# Side-chain swaps in a minibinder against DinB

The target is the bacterial damage-inducible protein DinB, possibly a single domain of it. Its binding site spans helices, strands and loops, and mixes charged, polar and hydrophobic side chains.

Target sequence: MIDVRAIQELYRYNRWANARVFEAVSGLTRERFLQDLGSSHPSVRDTLTHIVWAEWIWLQRWRGASPQTVFLATDFPRLDALNARWLEVETEQRAFVESLTVDHLLSMVRYVNLQGQSWQYPLWRQMYHVVNHSSYHRGQVTTMLRQLGTQPVPTDFLVFHDEVESGVA

Starting minibinder, 79 residues: MTELERQTVDVIRQVVEVLRENAEAGEGGYSPVLLARLVEEAARLLEVAASGEDRDDEIRLLIERIRILIRYIRDADAH

Modelled complex:
């Protein structure tokens, strides 16, 4: 039922999708990167910060910690600072994903959320949640890019498949 | 009252409202650590605003930080 290779492919997709979004955002002026567009995370900077934070906090949870911290978007006044933080998270996340076994994926992982409540779920469900959550917010960034008059980039899974399939031997 | 002073008053009122929401919550109030951080940022904002110096950029930053914290406190993932 649970396939390590399928989850590893999903996380290769997630890293590819994040990289494409950061590249598309790199074309924005600082003013537009910071511009309040009225979304739940009101700017491109706020939304990307939330993506990076969520991928970071879930990785901490999988490693047995439950930090009660958030990333404040104001700590990332420019994209290069945020991108540097993402690359740190990506490096650690990739190492975690590469070490997976079926037994790990089936194991129950306990954590404490920001409200102090304890939860537990199989690791594989938490890993699905992270990619789904990032995809949701990448869709918000796509909408913001269109509102700013810039061309969004496709992050569809099948676009990933077509672009990366030839590179997977 | 300047626009920045109005925004300062407004954000402090929002901090008070978050604290009231937490006090009125039964089980499952807000994160105590994030609430403490919110109050610390609010105290810093008031200190800077009261300094009598032209620190408008710092005031704008603190207002933005407080708004972000309020969002995270209210919208924290239930899971």
């Amino acid at each position: 039922m649970i396939d390590v290779r399928a989850i590893q492919e999903l996380y290769r997709y997630n890293r590819w999708a994040n990289a494409r979004v950061f590249e598309a955002v790199s074309g924005l002026t600082r003013e537009r990167f910071l511009q309040d567009l009225g979304s739940s995370h009101p700017s491109v900077r706020d939304t990307l910060t939330h993506i990076v934070w969520a991928e970071w906090i879930w990785l901490q949870r999988w490693r047995g910690a439950s930090p009660q911290t958030v990333f404040l978007a104001t700590d990332f006044p420019r994209l290069d600072a945020l991108n540097a933080r993402w690359l740190e998270v990506e490096t650690e996340q990739r190492a975690f994903v590469e070490s997976l076994t079926v037994d790990h994926l089936l194991s129950m992982v306990r954590y404490v959320n920001l409200q102090g409540q304890s939860w537990q779920y199989p690791l594989w469900r938490q890993m699905y949640h992270v990619v789904n959550h990032s995809s949701y917010h990448r869709g918000q960034v796509t909408t913001m890019l269109r509102q700013l008059g810039t061309q969004p980039v496709p992050t569809d899974f099948l676009v990933f498949h077509d672009e990366v399939e030839s590179g997977v031997a | 009252m300047t626009e920045l002073e109005r925004q300062t008053v407004d954000v402090i009122r929002q901090v008070v409202e978050v604290l009231r929401e937490n006090a009125e919550a039964g089980e499952g109030g807000y994160s105590p650590v994030l609430l403490a951080r919110l109050v610390e940022e609010a105290a810093r904002l008031l200190e800077v605003a009261a300094s009598g110096e032209d620190r408008d950029d710092e005031i704008r930053l603190l207002i933005e930080r407080i708004r972000i914290l309020i969002r995270y406190i209210r919208d924290a993932d239930a899971h």

All structures and binding outcomes here are computed rather than measured. Each mutant carries swaps in the binder and is compared with the parent sequence, the best design up to that point.

## Mutant 1

The swaps are Glu64 to Asp and Arg65 to Glu. The original residues, on binder helix 3, form salt bridges with target Arg45 and Asp75, respectively, and both touch target Thr74. If these swaps are introduced, binding is predicted to weaken sharply. No reliable pose emerges. Plausibly, the shorter Asp cannot reach its partner and Glu repels target Asp75.

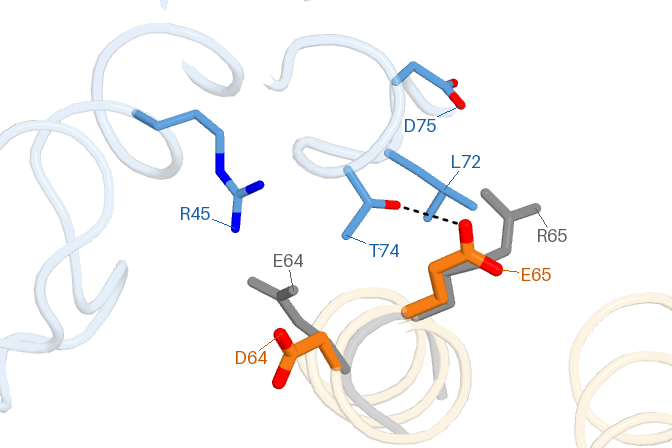
Glu64 to Asp and Arg65 to Glu, with old side chains gray, new ones orange, and target Arg45, Leu72, Thr74 and Asp75 blue. These views use one predicted model apiece and draw its polar contacts as dashes; some don't hold up in repeat predictions, and the text doesn't count them.

## Mutant 2

This mutant changes Asn22 to Asp, Arg37 to Gln and Ala76 to Asp. Asn22 has no lasting target contact, Arg37 rests against target Leu72, and Ala76 grazes target Gln115. So edited, the binder is expected to bind about as strongly, and the parent sequence is kept. Gln37 only brushes target Leu72, neither Asp gains a contact, and binder Ser31 loses its hydrogen bond to target Leu114. The lost contacts therefore seem to matter little.

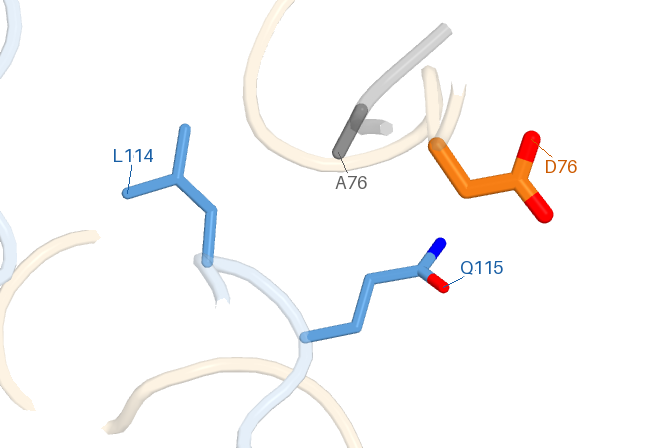
Ala76 to Asp beside target Leu114 and Gln115.

## Mutant 3

Arg65 to Phe accompanies Ile68 to Gly. Arg65 bonds with target Thr74 and Asp75, while Ile68 lies against target Leu72 and Ala73. In the modelled complex, this mutant binds far less favorably than the parent sequence. Its placement is uncertain. Phe cannot form a salt bridge, and Gly removes packing surface and tends to loosen helices, so either could be responsible.

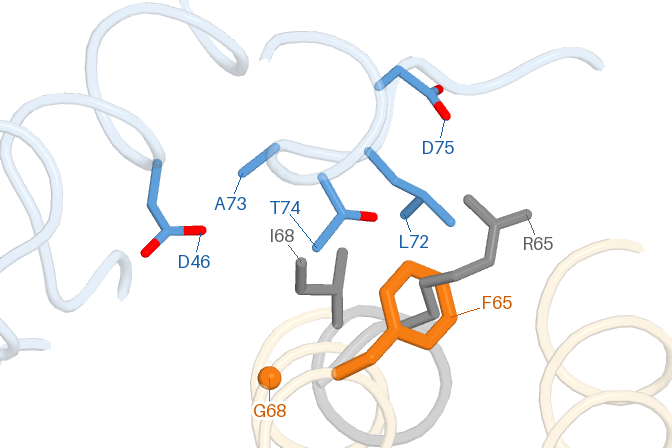
Arg65 to Phe and Ile68 to Gly near target Leu72, Ala73, Thr74 and Asp75.

## Mutant 4

The swaps are Glu64 to Gln, Arg65 to Leu and Asp77 to Asn. The first two residues pair with target Arg45 and Asp75, and Asp77 skims target Trp58 and Asn113. The predicted result is a large regression, with no dependable pose. Neutralizing both salt-bridging residues is a likely cause.

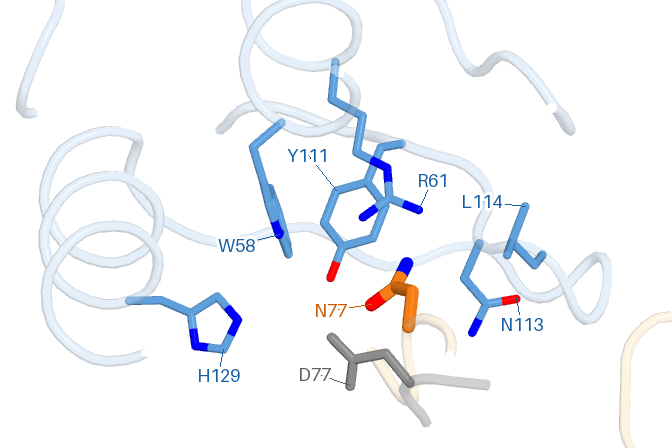
Asp77 to Asn among target Trp58, Arg61, Asn113 and Leu114.

## Mutant 5

This mutant combines Ser31 to Phe, Leu34 to Met and Glu64 to Thr. Ser31 hydrogen-bonds to the backbone of target Leu114, Leu34 touches target Val70, and Glu64 pairs with target Arg45. With these swaps, computed binding weakens.

Phe31 lies against target Leu114 and Gln115, Met34 keeps the old contact, and Thr64 retains only target Thr74. Binder Arg71 gains a salt bridge to target Asp46, while binder Ile68 leaves target Ala73. The gains apparently cannot offset the lost contacts.

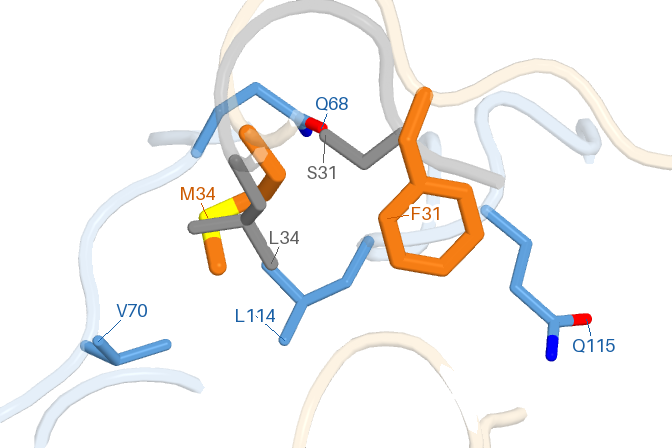
Ser31 to Phe and Leu34 to Met with target Gln68, Val70, Leu114 and Gln115.

## Mutant 6

Leu34 to Lys, Leu69 to Val and Arg71 to Val replace residues touching target Val70, Leu72 and Pro42, respectively. The edited binder is predicted to bind much less strongly. It cannot be placed reliably. A charge beside a hydrophobic patch may contribute, as may two helix-disfavoring valines.

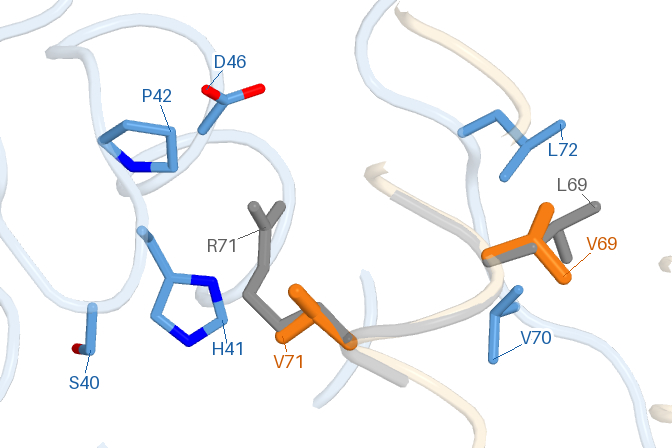
Leu69 to Val and Arg71 to Val, overlaid on the parent's pose, near target Pro42, Val70 and Leu72.

## Mutant 7

The swaps are Leu61 to Phe, Glu64 to Asp and Asp77 to Pro. Leu61 and Glu64 touch target Thr74, Glu64 also pairs with target Arg45, and Asp77 grazes target Trp58 and Asn113. The mutant is predicted to bind less favorably than the parent sequence. Phe61 keeps its contact, Asp64 loses the salt bridge, and Pro77 has no lasting partner. Binder His79 also loses its backbone bond to target Tyr111. Position 64 seems to need reach as well as charge.

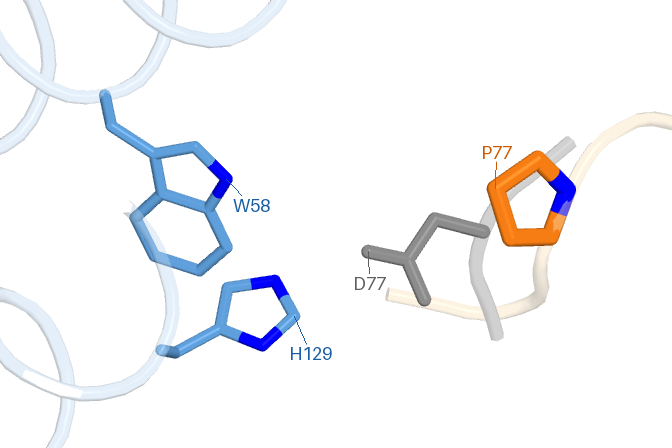
Asp77 to Pro with target Trp58 and His129.

## Mutant 8

Arg65 to Met and Arg71 to Asn replace a partner of target Thr74 and Asp75 and a neighbor of target Pro42, respectively. The prediction is a regression from the parent sequence. Met65 settles against target Leu72, and Asn71 only brushes target Ser40 and Pro42. Hydrophobic contact probably substitutes poorly for the salt bridge and hydrogen bond of Arg65.

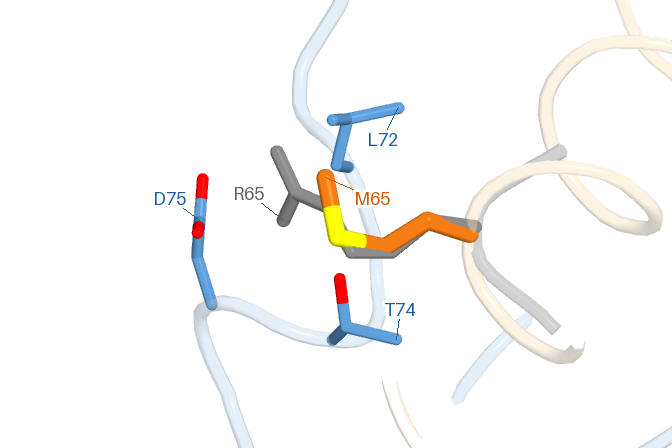
Arg65 to Met beside target Leu72, Thr74 and Asp75.

## Mutant 9

This mutant changes Leu34 to Lys, Glu64 to Lys and Arg71 to Ser, at positions contacting target Val70, Arg45 and Pro42, respectively. If these swaps are made, binding is expected to weaken greatly. No trustworthy pose results. Repulsion between Lys64 and target Arg45 is one plausible cause.

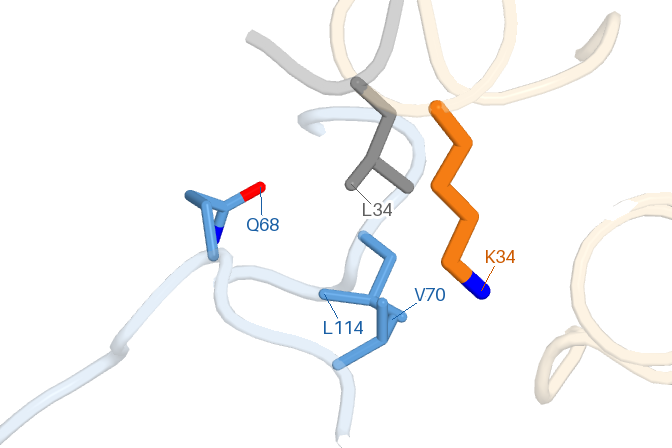
Leu34 to Lys near target Gln68, Val70 and Leu114.

## Mutant 10

The swaps are Ser31 to Ile, Glu64 to Tyr and Ala78 to Ser. Ser31 bonds to target Leu114, Glu64 to target Arg45, and the Ala78 backbone to target Asn113 and Trp119. This binder is predicted to bind far less strongly. Its pose is unresolved, but losing both the Ser31 hydroxyl and the Glu64 charge could explain the decline.

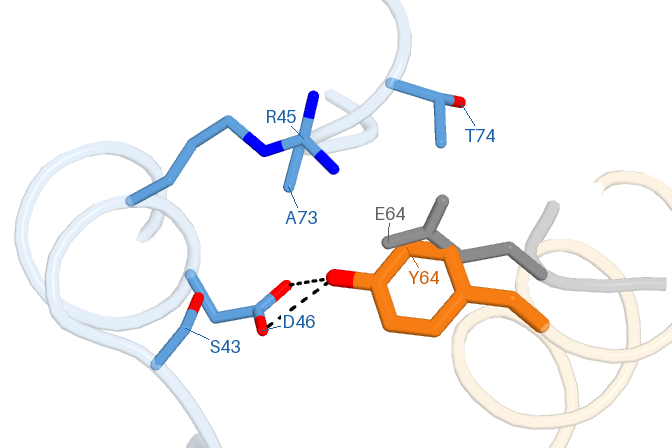
Glu64 to Tyr near target Arg45, Asp46 and Thr74.

## Mutant 11

Leu34 to Phe and Glu64 to Trp replace partners of target Val70 and Arg45, respectively. In the modelled complex, the mutant binds much less favorably, and no clear pose emerges. Trp cannot supply the salt bridge, and either ring may crowd the interface.

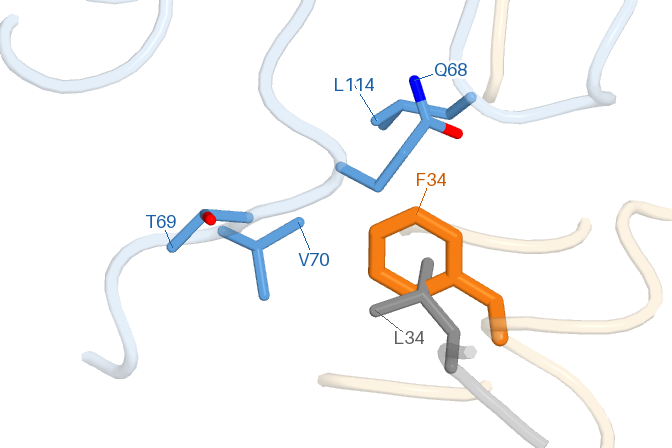
Leu34 to Phe beside target Gln68, Val70 and Leu114.

## Mutant 12

Arg65 to Tyr comes with Ala78 to Pro. Arg65 engages target Thr74 and Asp75, and the Ala78 backbone bonds to target Asn113 and Trp119. The computed outcome is a steep regression, without a reliable pose. Tyr lacks the positive charge and Pro lacks a backbone amide hydrogen, so both contact regions may suffer.

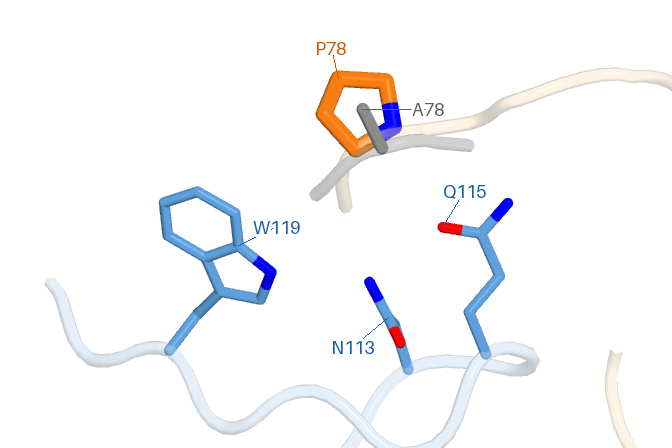
Ala78 to Pro with target Asn113, Gln115 and Trp119.

## Mutant 13

The swaps are Arg71 to Lys, Ala76 to Asp and His79 to Gln. Arg71 touches target Pro42, Ala76 grazes target Gln115, and His79 engages target Tyr111, Trp119 and Tyr121. If these swaps are introduced, binding is predicted to improve, and this mutant becomes the parent sequence.

Lys71 lies against target Ser40 and His41, Asp76 reaches target His50, and Gln79 preserves the hydrogen bonds to both target tyrosines. Binder Tyr72 gains contact with target Leu114, although binder Ser31 loses its bond there and binder Ile68 leaves target Ala73. The binder's tail seems to seat more closely. Asp76 brings no evident gain in mutant 2, so the benefit may depend on the other swaps.

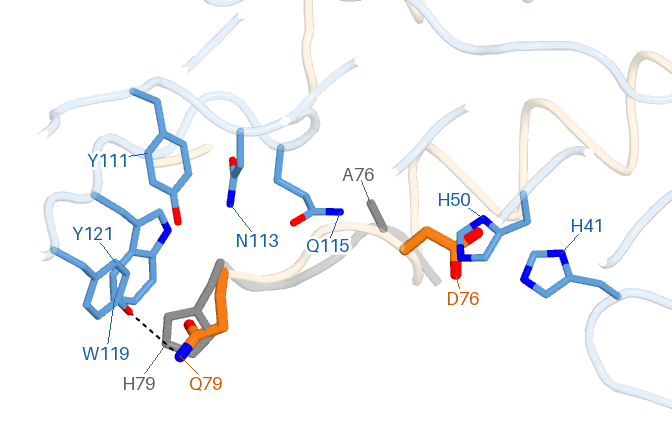
Ala76 to Asp and His79 to Gln with target His50, Tyr111, Trp119 and Tyr121.

## Mutant 14

This mutant combines Leu69 to Asp, Asp77 to Glu and Ala78 to Thr. Leu69 touches target Leu72, and the Ala78 backbone bonds to target Asn113. Asp77 now forms a salt bridge with target Arg61 and nestles among target Trp53, Asn113 and Leu114. So edited, the binder is expected to bind far less strongly. Its placement is uncertain. Asp69 probably suits its hydrophobic neighbor poorly, and the tail may lack room for larger residues.

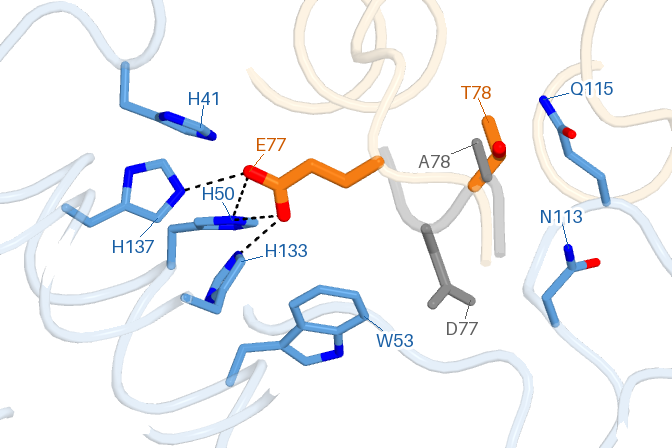
Asp77 to Glu and Ala78 to Thr near target His50, Trp53 and Asn113.

## Mutant 15

The swaps are Glu41 to Asp, Arg74 to Glu and Ala78 to Gly. Glu41 and Arg74 skim target Leu72 and Gln115, respectively, while Ala78 bonds to target Asn113. The mutant's modelled binding is less favorable than that of the parent sequence.

Asp41 loses contact, Glu74 stays marginal, and Gly78 only brushes target Trp58. Binder Asp75 gains a backbone bond to target Gln115, but binder Asp77 loses target Trp53 and Arg61, and binder Arg65 loses its hydrogen bond to target Thr74. Glycine's flexibility may unsettle the tail.

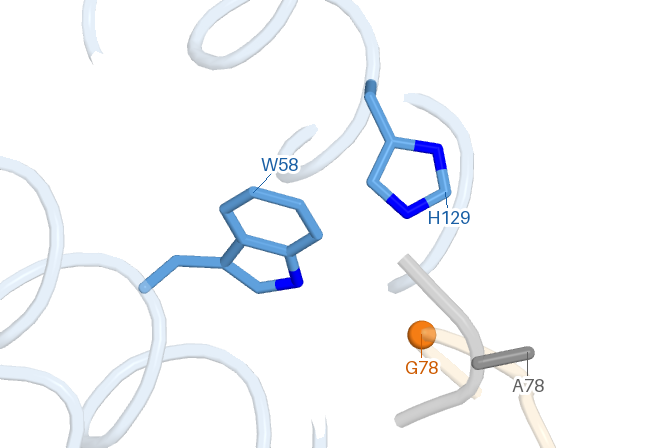
Ala78 to Gly, with the parent overlaid on the mutant's pose, near target Trp58 and His129.

## Mutant 16

This mutant changes Leu34 to Tyr, Ile73 to Gln and Asp76 to Tyr. Leu34 sits against target Gln68, Val70 and Leu114, Ile73 grazes target Gln115, and Asp76 touches target His50. The predicted result is a large regression.

Tyr34 keeps only a glancing contact with target Val70. Yet Gln73 gains a backbone bond to target Gln115, Tyr76 hydrogen-bonds to target His41, and binder Lys71 and Tyr72 add contacts. Lost packing at position 34 may matter, but the contacts do not explain so large a decline.

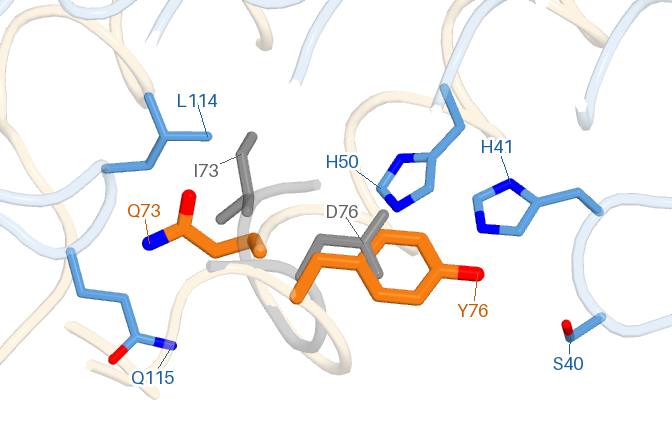
Ile73 to Gln and Asp76 to Tyr with target His41, His50 and Gln115.

## Mutant 17

Tyr30 to Pro accompanies Arg37 to Gln. Tyr30 skims target Gln115, and Arg37 rests against target Leu72. With these swaps, computed binding improves, and the mutant becomes the parent sequence.

Both new residues touch the target only lightly. However, binder Gly29 gains a backbone-to-backbone hydrogen bond with target Gln115, binder Ile68 regains target Ala73, and binder Tyr72 meets target His50. Binder Ser31, Val33 and Leu34 give up some contacts with target Gln68 or Val70. Gln37 also appears in the neutral mutant 2, so loop stiffening by Pro30 is a plausible explanation, though neither swap is tested alone.

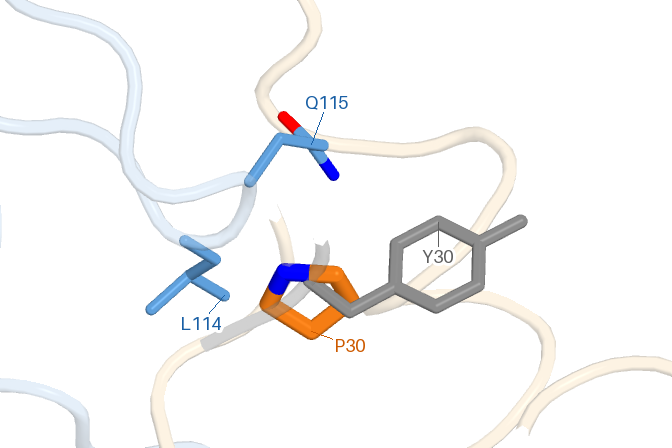
Tyr30 to Pro beside target Leu114 and Gln115.

## Mutant 18

The swaps are Gly28 to Val and Arg65 to Met. Gly28 brushes target Gln115 and Gly116, and Arg65 bonds with target Thr74 and Asp75. The edited binder is predicted to bind less strongly.

Val28 meets target Gly116 and Gln117, while Met65 touches target Thr74 but makes neither polar bond. Binder Asp77 gains a hydrogen bond to target His133, but binder Lys71 and Asp76 lose contacts. As in mutant 8, packing seems unable to replace the polar bonds of Arg65.

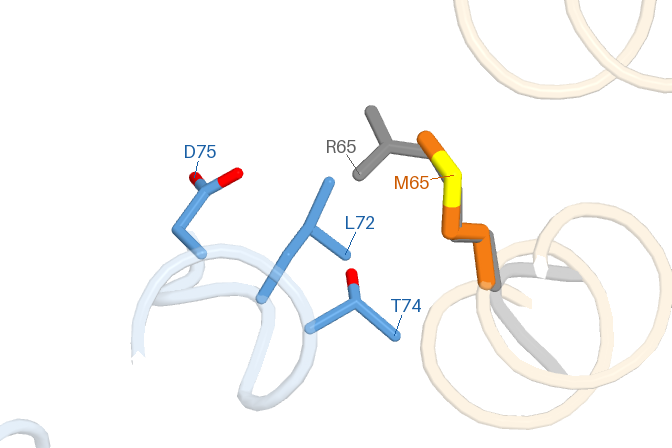
Arg65 to Met with target Leu72, Thr74 and Asp75.

## The resulting design

The best design is mutant 17, which carries Tyr30 to Pro, Arg37 to Gln, Arg71 to Lys, Ala76 to Asp and His79 to Gln. Its predicted binding is far better than that of the starting design, and its interface is modelled with confidence.

Final sequence: MTELERQTVDVIRQVVEVLRENAEAGEGGPSPVLLAQLVEEAARLLEVAASGEDRDDEIRLLIERIRILIKYIRDDDAQ

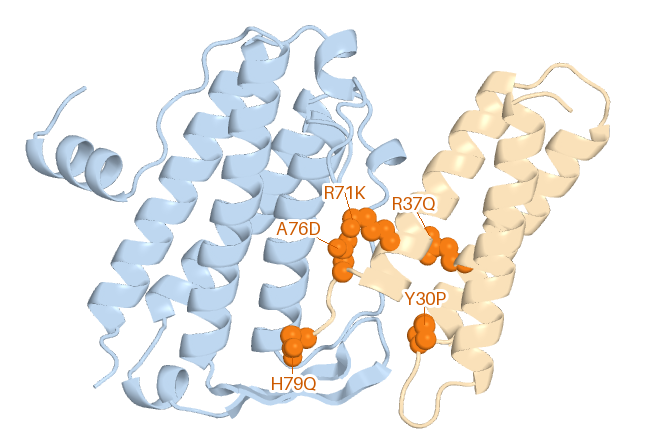
The whole final complex, with the target pale blue, the binder pale orange and side chains that differ from the start as orange spheres.

## What DinB wants from a binder

The predictions favor a helix presenting long, oppositely charged side chains: Glu64 for target Arg45, and Arg65 for target Thr74 and Asp75. Beside them, aliphatic Leu61, Ile68 and Leu69 cover target Leu72 through Thr74, while binder Leu34 meets target Gln68 and Leu114. The aromatic binder Tyr72 lies among target Trp53, Val70 and Leu114 and hydrogen-bonds to target His50.

They also favor a closely seated tail, with Asp76 against target His50, Asp77 paired with target Arg61, a small Ala78, and a polar Gln79 bonded to target Tyr121. Backbone hydrogen bonds tie this tail to target Tyr111, Asn113, Gln115 and Trp119. Binder Pro30 and Lys71 each accompany a predicted gain.

Because every mutant combines swaps, individual roles remain inferences. The predictions nevertheless argue against shortening, neutralizing or reversing the charged side chains at binder positions 64 and 65. They also disfavor charged or aromatic residues at 34, smaller or charged replacements for the hydrophobic pair at 68 and 69, and departures from Asp77 and Ala78.